The starting design is a nanobody (VHH) against the plasmid stabilization system protein ParE from Flavobacteriaceae. Every structure and binding effect described here is computed, and none is measured.

Target, possibly a single domain of ParE: MGNKIKPVELTTRATNDLGKFKEFYYKSYGAEKTEEIIDIIFDRLELLESPNVDLMKMGSIDEEFSHLKREYRKLVELHCKITYRVGKSKIYVVRIFDTRQDPIKNR

Starting design: QVQLVESGGGLVQVGGSLRLSCVVSGSTSDLKMIGWYRQAPGKRREMVADIVGEDLIYYAGSVKGRFTISRDNAKKTSYLQMNNVKPEDTGVYYCRLLPASRYWGQGTQVTVSS

Backbone model:
């Protein structure tokens, strides 16, 4: 169960989210903190690609996306919420959101 | 699979100039979030210059005014122009393209001599 590795891919929207997240961190916390959180984000995404991970148990349900038909899951590190879904061949990261910002923008 | 190849490093005299290149292959996307980093002997890797989003550029205080980052999306190449180099600029220089590359490559060595 979960033995096949599915590569993680960021959608265009998630890639734009990451850019805005970096901009916010550079302005608010400086380069050292920004580099630290970017490394943490990608370390967590790497766990989704682990051959031993059970994708049905990884993360938790992202209830802010429960109005959509597909199941969306989340990983939270520090103030960063990563919303993803498990596809047939890939894991799609669809949003990257700083939880201190307005939740309405995380839709 | 995205690959990043840094080049252009070498020996440069204090006050001289050097241009580093980072060629990206295996990606069809623009170089929206590409940056240059360096690791000096005995120090942690630090950001030198970073392009974020469309055209926001951040420089480390130690290189501001002396270094210029640029990119050529048609060639999938980022450049770091290093002017008025100082001994403190010695180190291995790396590029990083997000989100495609999450690993550090081998980098290119820059050595500043008097």
């Amino acid at each position: 169960m979960g033995n096949k590795i599915k590569p993680v891919e960021l959608t265009t929207r998630a890639t734009n989210d990451l850019g805005k997240f970096k901009e916010f961190y550079y302005k608010s916390y400086g380069a050292e903190k920004t580099e630290e959180i970017i490394d943490i984000i990608f370390d967590r995404l790497e766990l989704l690609e682990s051959p031993n991970v059970d994708l049905m148990k990884m993360g938790s349900i992202d209830e802010e996306f429960s109005h959509l038909k597909r199941e969306y899951r989340k990983l939270v590190e520090l103030h960063c919420k990563i919303t993803y879904r498990v596809g047939k061949s890939k894991i799609y990261v669809v949003r990257i959101f700083d939880t201190r910002q307005d939740p309405i923008k995380n839709r | 699979q995205v690959q990043l190849v840094e080049s252009g490093g070498g020996l440069v005299q204090v006050g001289g100039s050097l241009r580093l290149s980072c060629v990206v292959s295996g990606s069809t996307s623009d170089l929206k979030m590409i940056g240059w980093y360096r690791q000096a002997p005995g120090k942690r890797r630090e950001m030198v210059a970073d392009i974020v989003g469309e055209d926001l550029i951040y420089y480390a205080g130690s290189v501001k005014g002396r270094f210029t980052i640029s990119r050529d999306n048609a060639k999938k190449t980022s450049y770091l122009q290093m002017n008025n180099v100082k001994p403190e600029d010695t180190g291995v220089y790396y590029c990083r393209l997000l989100p495609a590359s999450r690993y550090w490559g081998q980098g290119t060595q820059v050595t500043v001599s008097s």

Numbering is sequential along each chain rather than by an antibody scheme. The nanobody sits across a largely helical face of the target. In CDR2, D50 forms a salt bridge with target K22, while V52, L56 and Y58 cover the stretch from target G19 to Y26. M33 in CDR1 rests on target L18, and framework Y37 hydrogen-bonds to target E35. CDR3 packs L98 and P99 against target F42 and pairs R96 and R102 with target D39 and E49, respectively.

## Round 1: K32S/L98I

Predicted binding after K32S/L98I is worse than that of the starting design. CDR1 position 32 makes no steady contact as either lysine or serine. In CDR3, I98 stays on target F42 but trades K22 for L18. That looks chemically reasonable, so the contacts do not explain the loss.

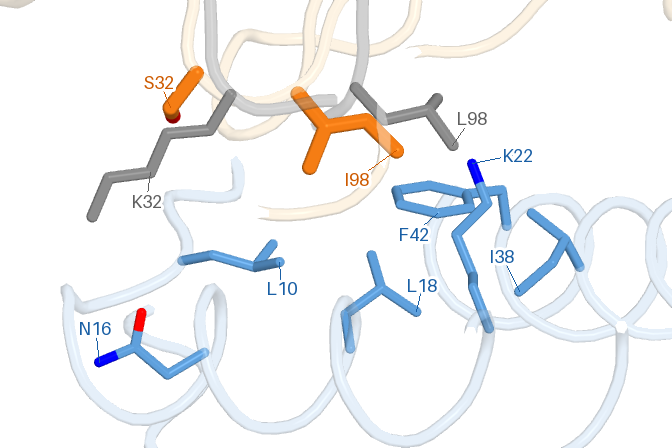
L98I and K32S near target L18, K22 and F42, with old side chains in gray, new ones in orange and target residues in blue. These views use one predicted model apiece and draw its polar contacts as dashes; the text goes by what most predictions agree on, which may be fewer bonds.

## Round 2: D50E

The D50E variant's modelled grip is far looser than before. Aspartate here pairs with target K22 and hydrogen-bonds to Y26, despite lying near the like-charged E35. With glutamate, the binder has no reliable placement. The charge is unchanged, so the extra methylene probably fits poorly between these neighbours.

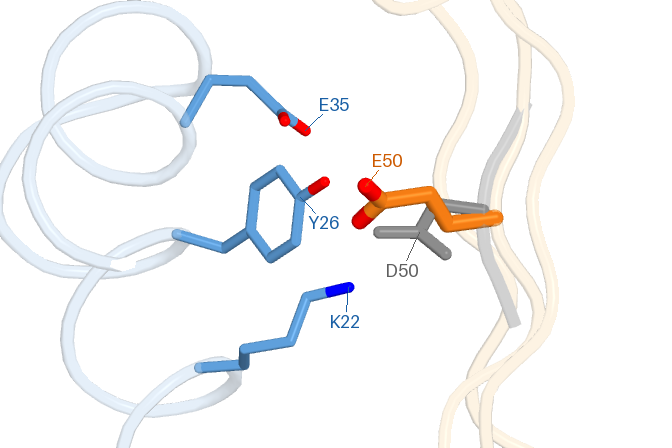
D50E laid onto the earlier design's pose, with target K22, Y26 and E35.

## Round 3: D50G/Y58I/R102N

All told, D50G/Y58I/R102N is predicted to bind far more weakly, and no convincing complex emerges. The mutations remove the charges that pair with target K22 and E49, along with the ring on target Y26. Any of these losses could be responsible.

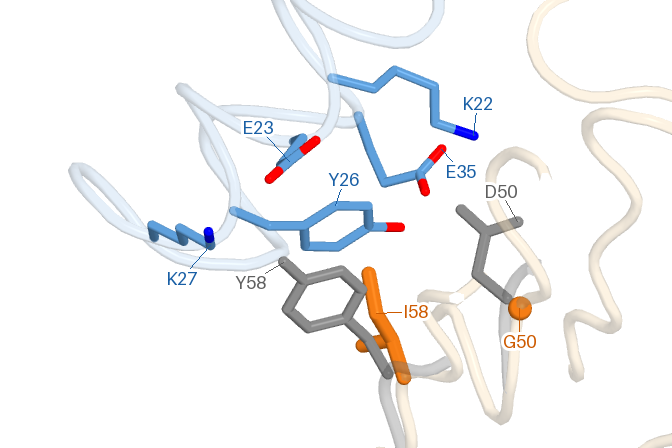
Y58I and D50G laid onto the earlier design's pose, near target K22, Y26 and E35.

## Round 4: M33L/R96G

Relative to the working design, M33L/R96G makes the predicted interaction weaker. Leucine replaces the flexible methionine on target L18 with a branched chain, and glycine cannot supply the salt bridge to target D39. The variant's pose is too uncertain to tell which matters.

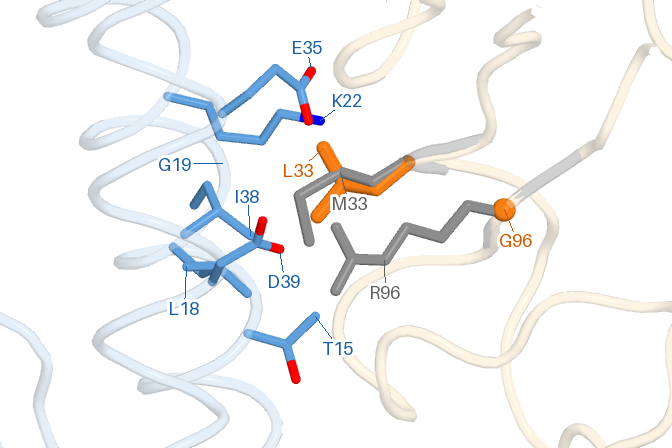
M33L and R96G laid onto the earlier design's pose, near target L18 and D39.

## Round 5: D50E/Y58H/R96I

Computed binding after D50E/Y58H/R96I is worse than that of the working design. In a shifted pose, E50 pairs with target K22 but lacks aspartate's hydrogen bond to Y26, and H58 packs on both residues. I96 has no steady partner, P99 leaves target F42, and R102 loses target E49. Glutamate can evidently reach K22, but this arrangement seems to cost CDR3 contacts.

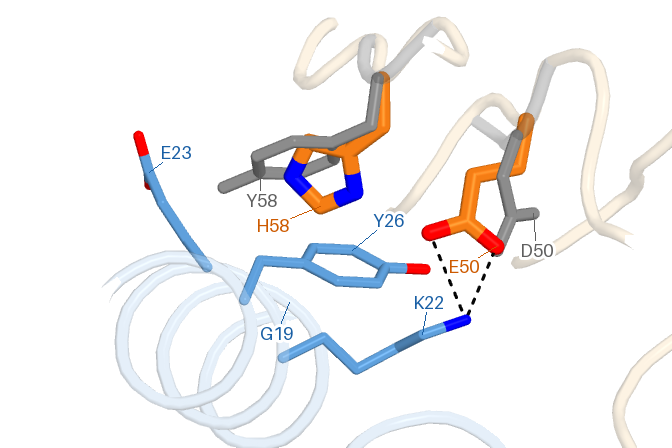
D50E and Y58H near target K22 and Y26, with the old binder laid onto the new pose.

## Round 6: Y58F

The Y58F variant's predicted grip is tighter than before. Tyrosine packs only on target Y26, whereas phenylalanine also lies against K22 and E23. Dropping the hydroxyl may let the ring settle along the aliphatic parts of those side chains. The pose shifts, bringing L56 onto target G19 and breaking the contacts of M47 with target Y26, R96 with D39 and R102 with F42. Y58F enters the working design, and later rounds start from its pose.

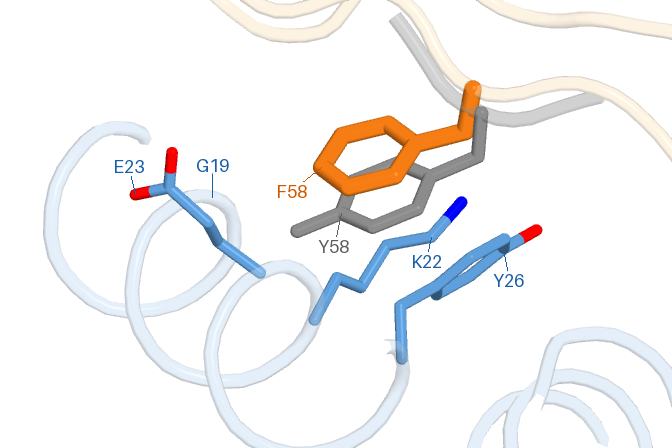
Y58F near target K22, E23 and Y26, with the old binder laid onto the new pose.

## Round 7: K32L/M33S/Y59I

Overall, K32L/M33S/Y59I is expected to bind far more weakly, with no dependable pose. In the working design, K32 hydrogen-bonds to the backbone of target L10, and M33 packs on target L10, T15 and L18. Leucine's side chain cannot donate that bond, and serine is small and polar for that patch. Y59 in CDR2 only grazes the target, so the CDR1 mutations are the likelier cause.

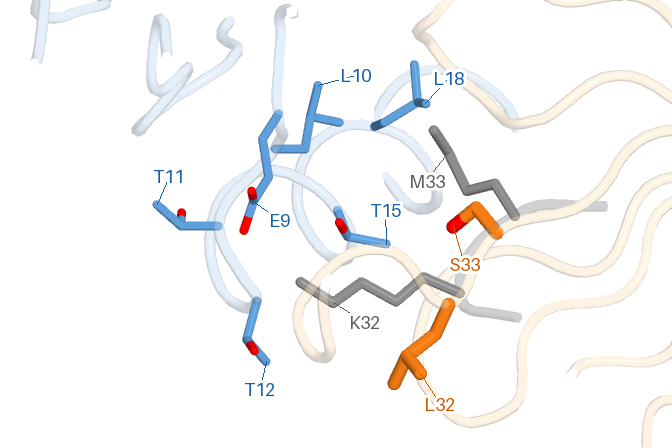
M33S and K32L near target L10, T15 and L18.

## Round 8: V52Q

Against the working design, V52Q makes the modelled interaction weaker. Valine sits on target G19, where the absent side chain exposes the helix surface, while glutamine packs on K22 instead. A branched hydrophobic residue probably covers this spot better than a long polar one.

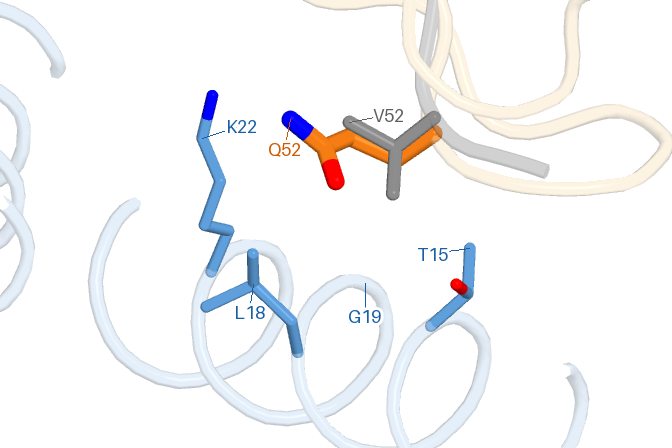
V52Q near target G19 and K22.

## Round 9: F58M

Predicted binding after F58M is far worse than that of the working design, and the binder's placement becomes uncertain. Methionine is hydrophobic but lacks the flat, rigid face that phenylalanine presents to target K22, E23 and Y26. Shape appears to matter as well as hydrophobicity.

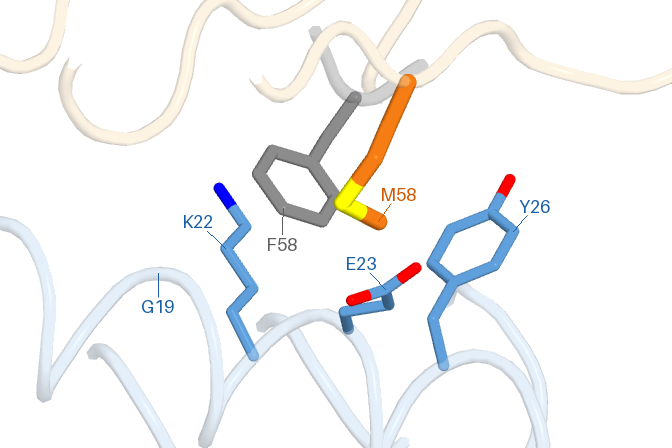
F58M near target K22, E23 and Y26.

## Round 10: K32R/F58V

The K32R/F58V variant's computed grip is looser than before. V58 reaches only target Y26, and R32 hydrogen-bonds to target N16 instead of the L10 backbone. As the pose shifts, Y37 packs on target E35 and L56 on E23, but M33 leaves target L10. The reduced coverage at 58 is a plausible cause, though it is not isolated.

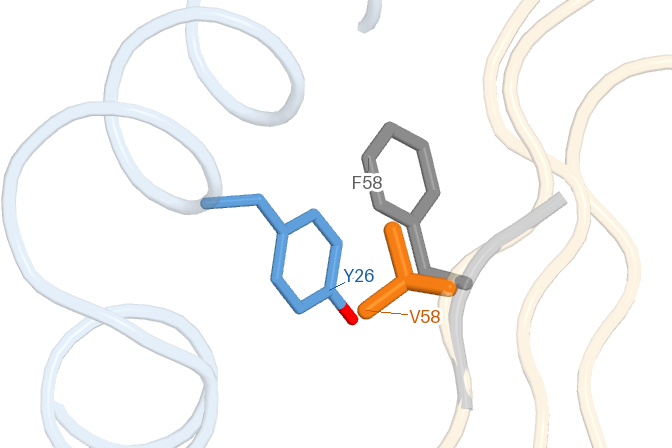
F58V beside target Y26, with the old binder laid onto the new pose.

## Round 11: L56Y/P99L

Taken together, L56Y/P99L is predicted to bind more strongly. Y56 extends leucine's contact with target G19 to K20 and E23, as suits a broad ring lying along a helix. L99 gives up proline's packing on target L10 and only brushes F42. Elsewhere, M33 gains target F42 and Y37 hydrogen-bonds to target E35, while F58 loses target Y26. The tyrosine offers the clearer explanation, but neither mutation is tested alone. Both are carried forward.

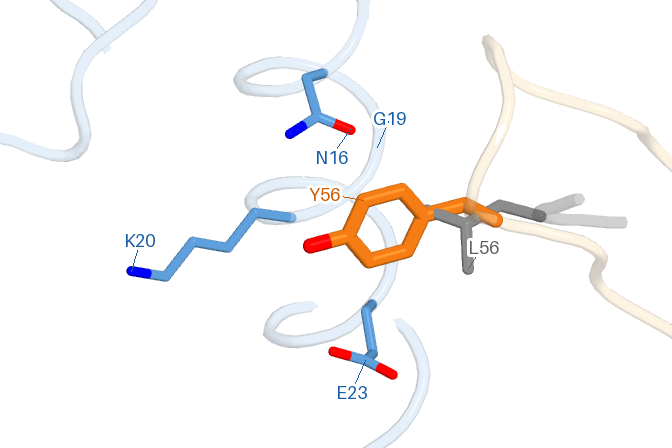
L56Y near target G19, K20 and E23.

## Round 12: Y59K/R96Q

Relative to the working design, Y59K/R96Q makes the predicted interaction neither stronger nor weaker. Position 59 hydrogen-bonds to target Y26 through its backbone, which lysine does equally well, and F58 regains that target ring. Q96 loses what is now a salt bridge to target E35 but also removes a positive charge near target K22, and these effects may cancel. Neither mutation is kept.

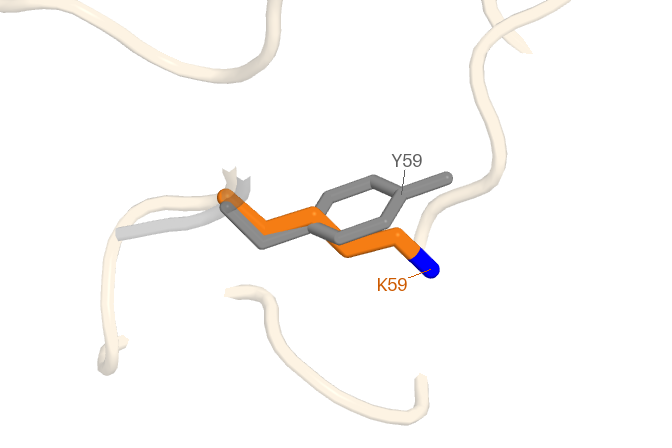
Y59K, with no target residue close enough to be drawn.

## Round 13: V52I/Y56F

Modelled binding after V52I/Y56F is on par with that of the working design, which stays unchanged. I52 adds target K22 to valine's contacts with L18 and G19. F56 keeps tyrosine's footprint and adds target N16. Both positions seem to tolerate close relatives, and the hydroxyl at 56 looks dispensable.

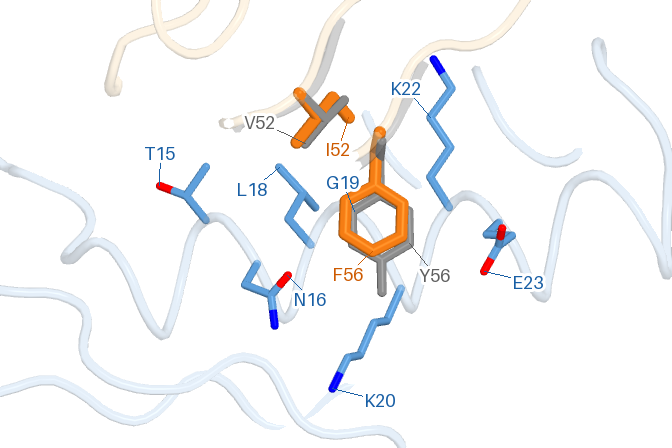
Y56F and V52I near target N16, L18, G19, K22 and E23.

## Round 14: D55V/S101R

The D55V/S101R variant's predicted grip is no tighter or looser than before. In CDR2, D55 only skims target N16, and valine finds no steady partner. In CDR3, R101 turns serine's marginal contacts into packing on target E46 and a salt bridge with E49. The charges match, but the pair brings no net gain and is not kept.

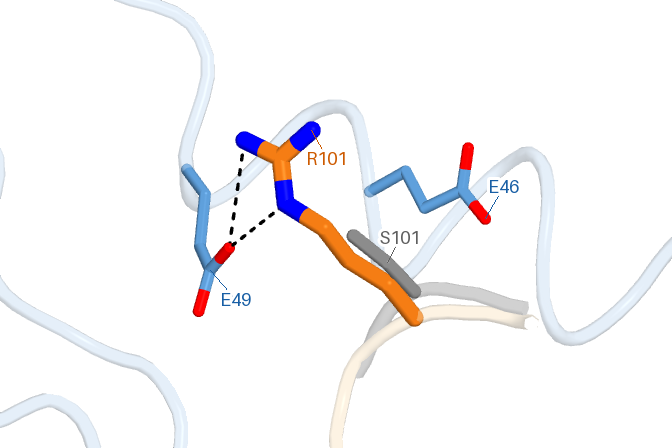
S101R near target E46 and E49.

## Round 15: M33Y/L98V/S101R

All told, M33Y/L98V/S101R is predicted to bind more strongly. Y33 keeps target T15 and F42 and exchanges L10 for L18, while the smaller V98 stays on F42, perhaps leaving room for the ring. R101 again pairs with target E49. CDR1 gains contacts as S29 and K32 engage target E9 and K32 packs on T11, though R96 loses target E35 and R102 loses the D39 backbone. Round 14 suggests that R101 is not the whole explanation, but the credit cannot be divided. All three mutations join the working design.

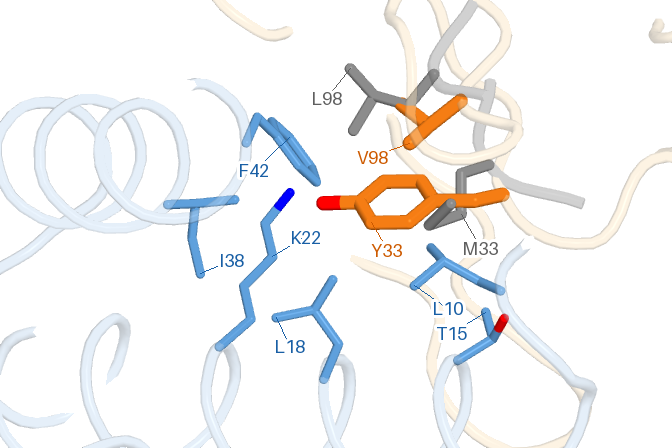
M33Y and L98V near target T15, L18 and F42.

## Round 16: Y33R/F58W

Compared with the working design, Y33R/F58W makes the computed interaction far weaker. R33 abandons target T15, L18 and F42, pairing with E35 while lying close to the like-charged K22. W58 touches the same residues as phenylalanine, but the backbone hydrogen bonds of Y59 to target Y26 and L99 to target L10 disappear. Replacing hydrophobic packing with a charge is the likelier problem, although tryptophan's bulk may contribute.

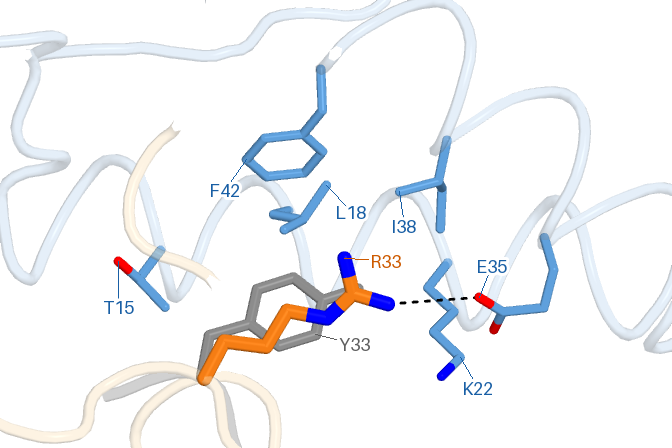
Y33R near target L18, K22, E35 and F42.

## Round 17: F58T

Predicted binding after F58T is worse than that of the working design. Like valine, threonine reaches target Y26 but misses K22 and E23. The contacts of S29 and K32 with target E9 also vanish, as does K32's packing on T11. This suggests that the ring at 58 helps seat the whole binder.

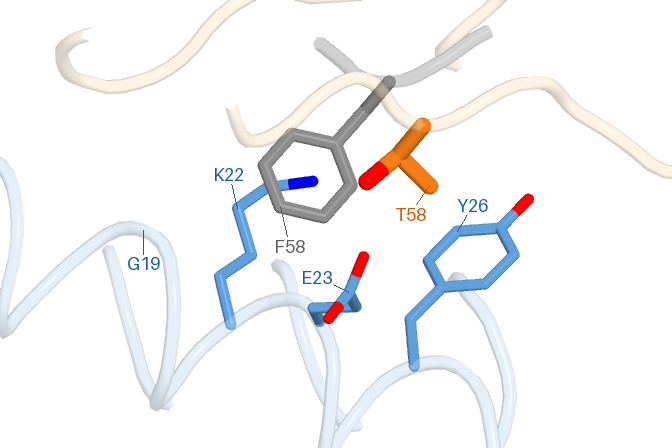
F58T near target K22, E23 and Y26.

## Round 18: T28N/D50E/F58P

The T28N/D50E/F58P variant's modelled grip is far looser than before. CDR1 position 28 makes no steady contact in either form. E50 loses the salt bridge to target K22, and P58 scarcely reaches that lysine. The pose shifts, pulling S29 off target E9 and K32 off T11 and T12. Earlier single mutations at 50 and 58 point to those positions as the probable cause.

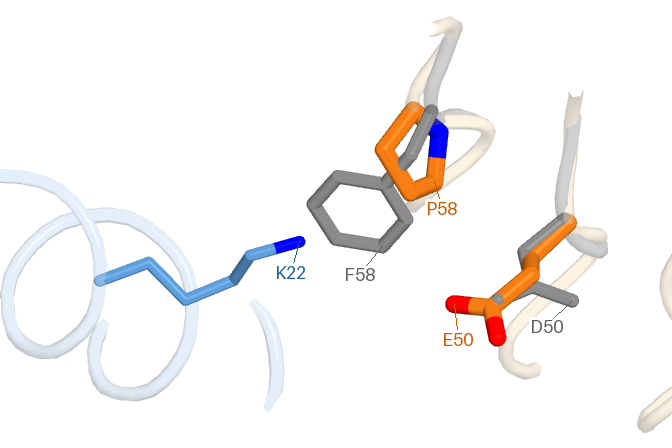
F58P and D50E beside target K22, with the old binder laid onto the new pose.

## The resulting design

The best design comes from round 15 and carries M33Y/L56Y/Y58F/L98V/P99L/S101R. Its predicted binding is far better than that of the start, and its interface is modelled with confidence.

Final design: QVQLVESGGGLVQVGGSLRLSCVVSGSTSDLKYIGWYRQAPGKRREMVADIVGEDYIFYAGSVKGRFTISRDNAKKTSYLQMNNVKPEDTGVYYCRLVLARRYWGQGTQVTVSS

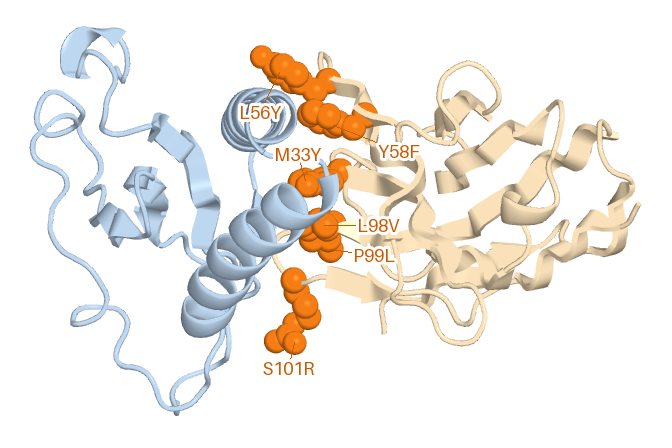
The whole final complex, with the target in pale blue, the binder in pale orange and side chains that differ from the start as orange spheres.

## What this target wants

The predictions favor a CDR2 that fits closely along the target helix from G19 to Y26. The best-supported choices are phenylalanine at binder position 58, lying over target K22, E23 and Y26, and aspartate at 50, paired with target K22. Valine or isoleucine at 52 and an aromatic ring at 56 cover the surface around target G19.

Target L18 and F42 appear to want hydrophobic partners, supplied by binder Y33 and V98. Beside them, binder K32 pairs with target E9, and L99 makes a backbone hydrogen bond with target L10. The target's acidic edge accepts arginines, with binder R101 on E49 and R102 on D39, D43 and E46. The evidence for these positions comes only from combined mutations and modelled contacts.

The predictions disfavor glutamate at 50, glutamine at 52 and non-aromatic residues at 58. Less certainly, they also disfavor serine or arginine at 33. A new salt bridge does not by itself bring a predicted gain, and it seems a poor trade for hydrophobic packing.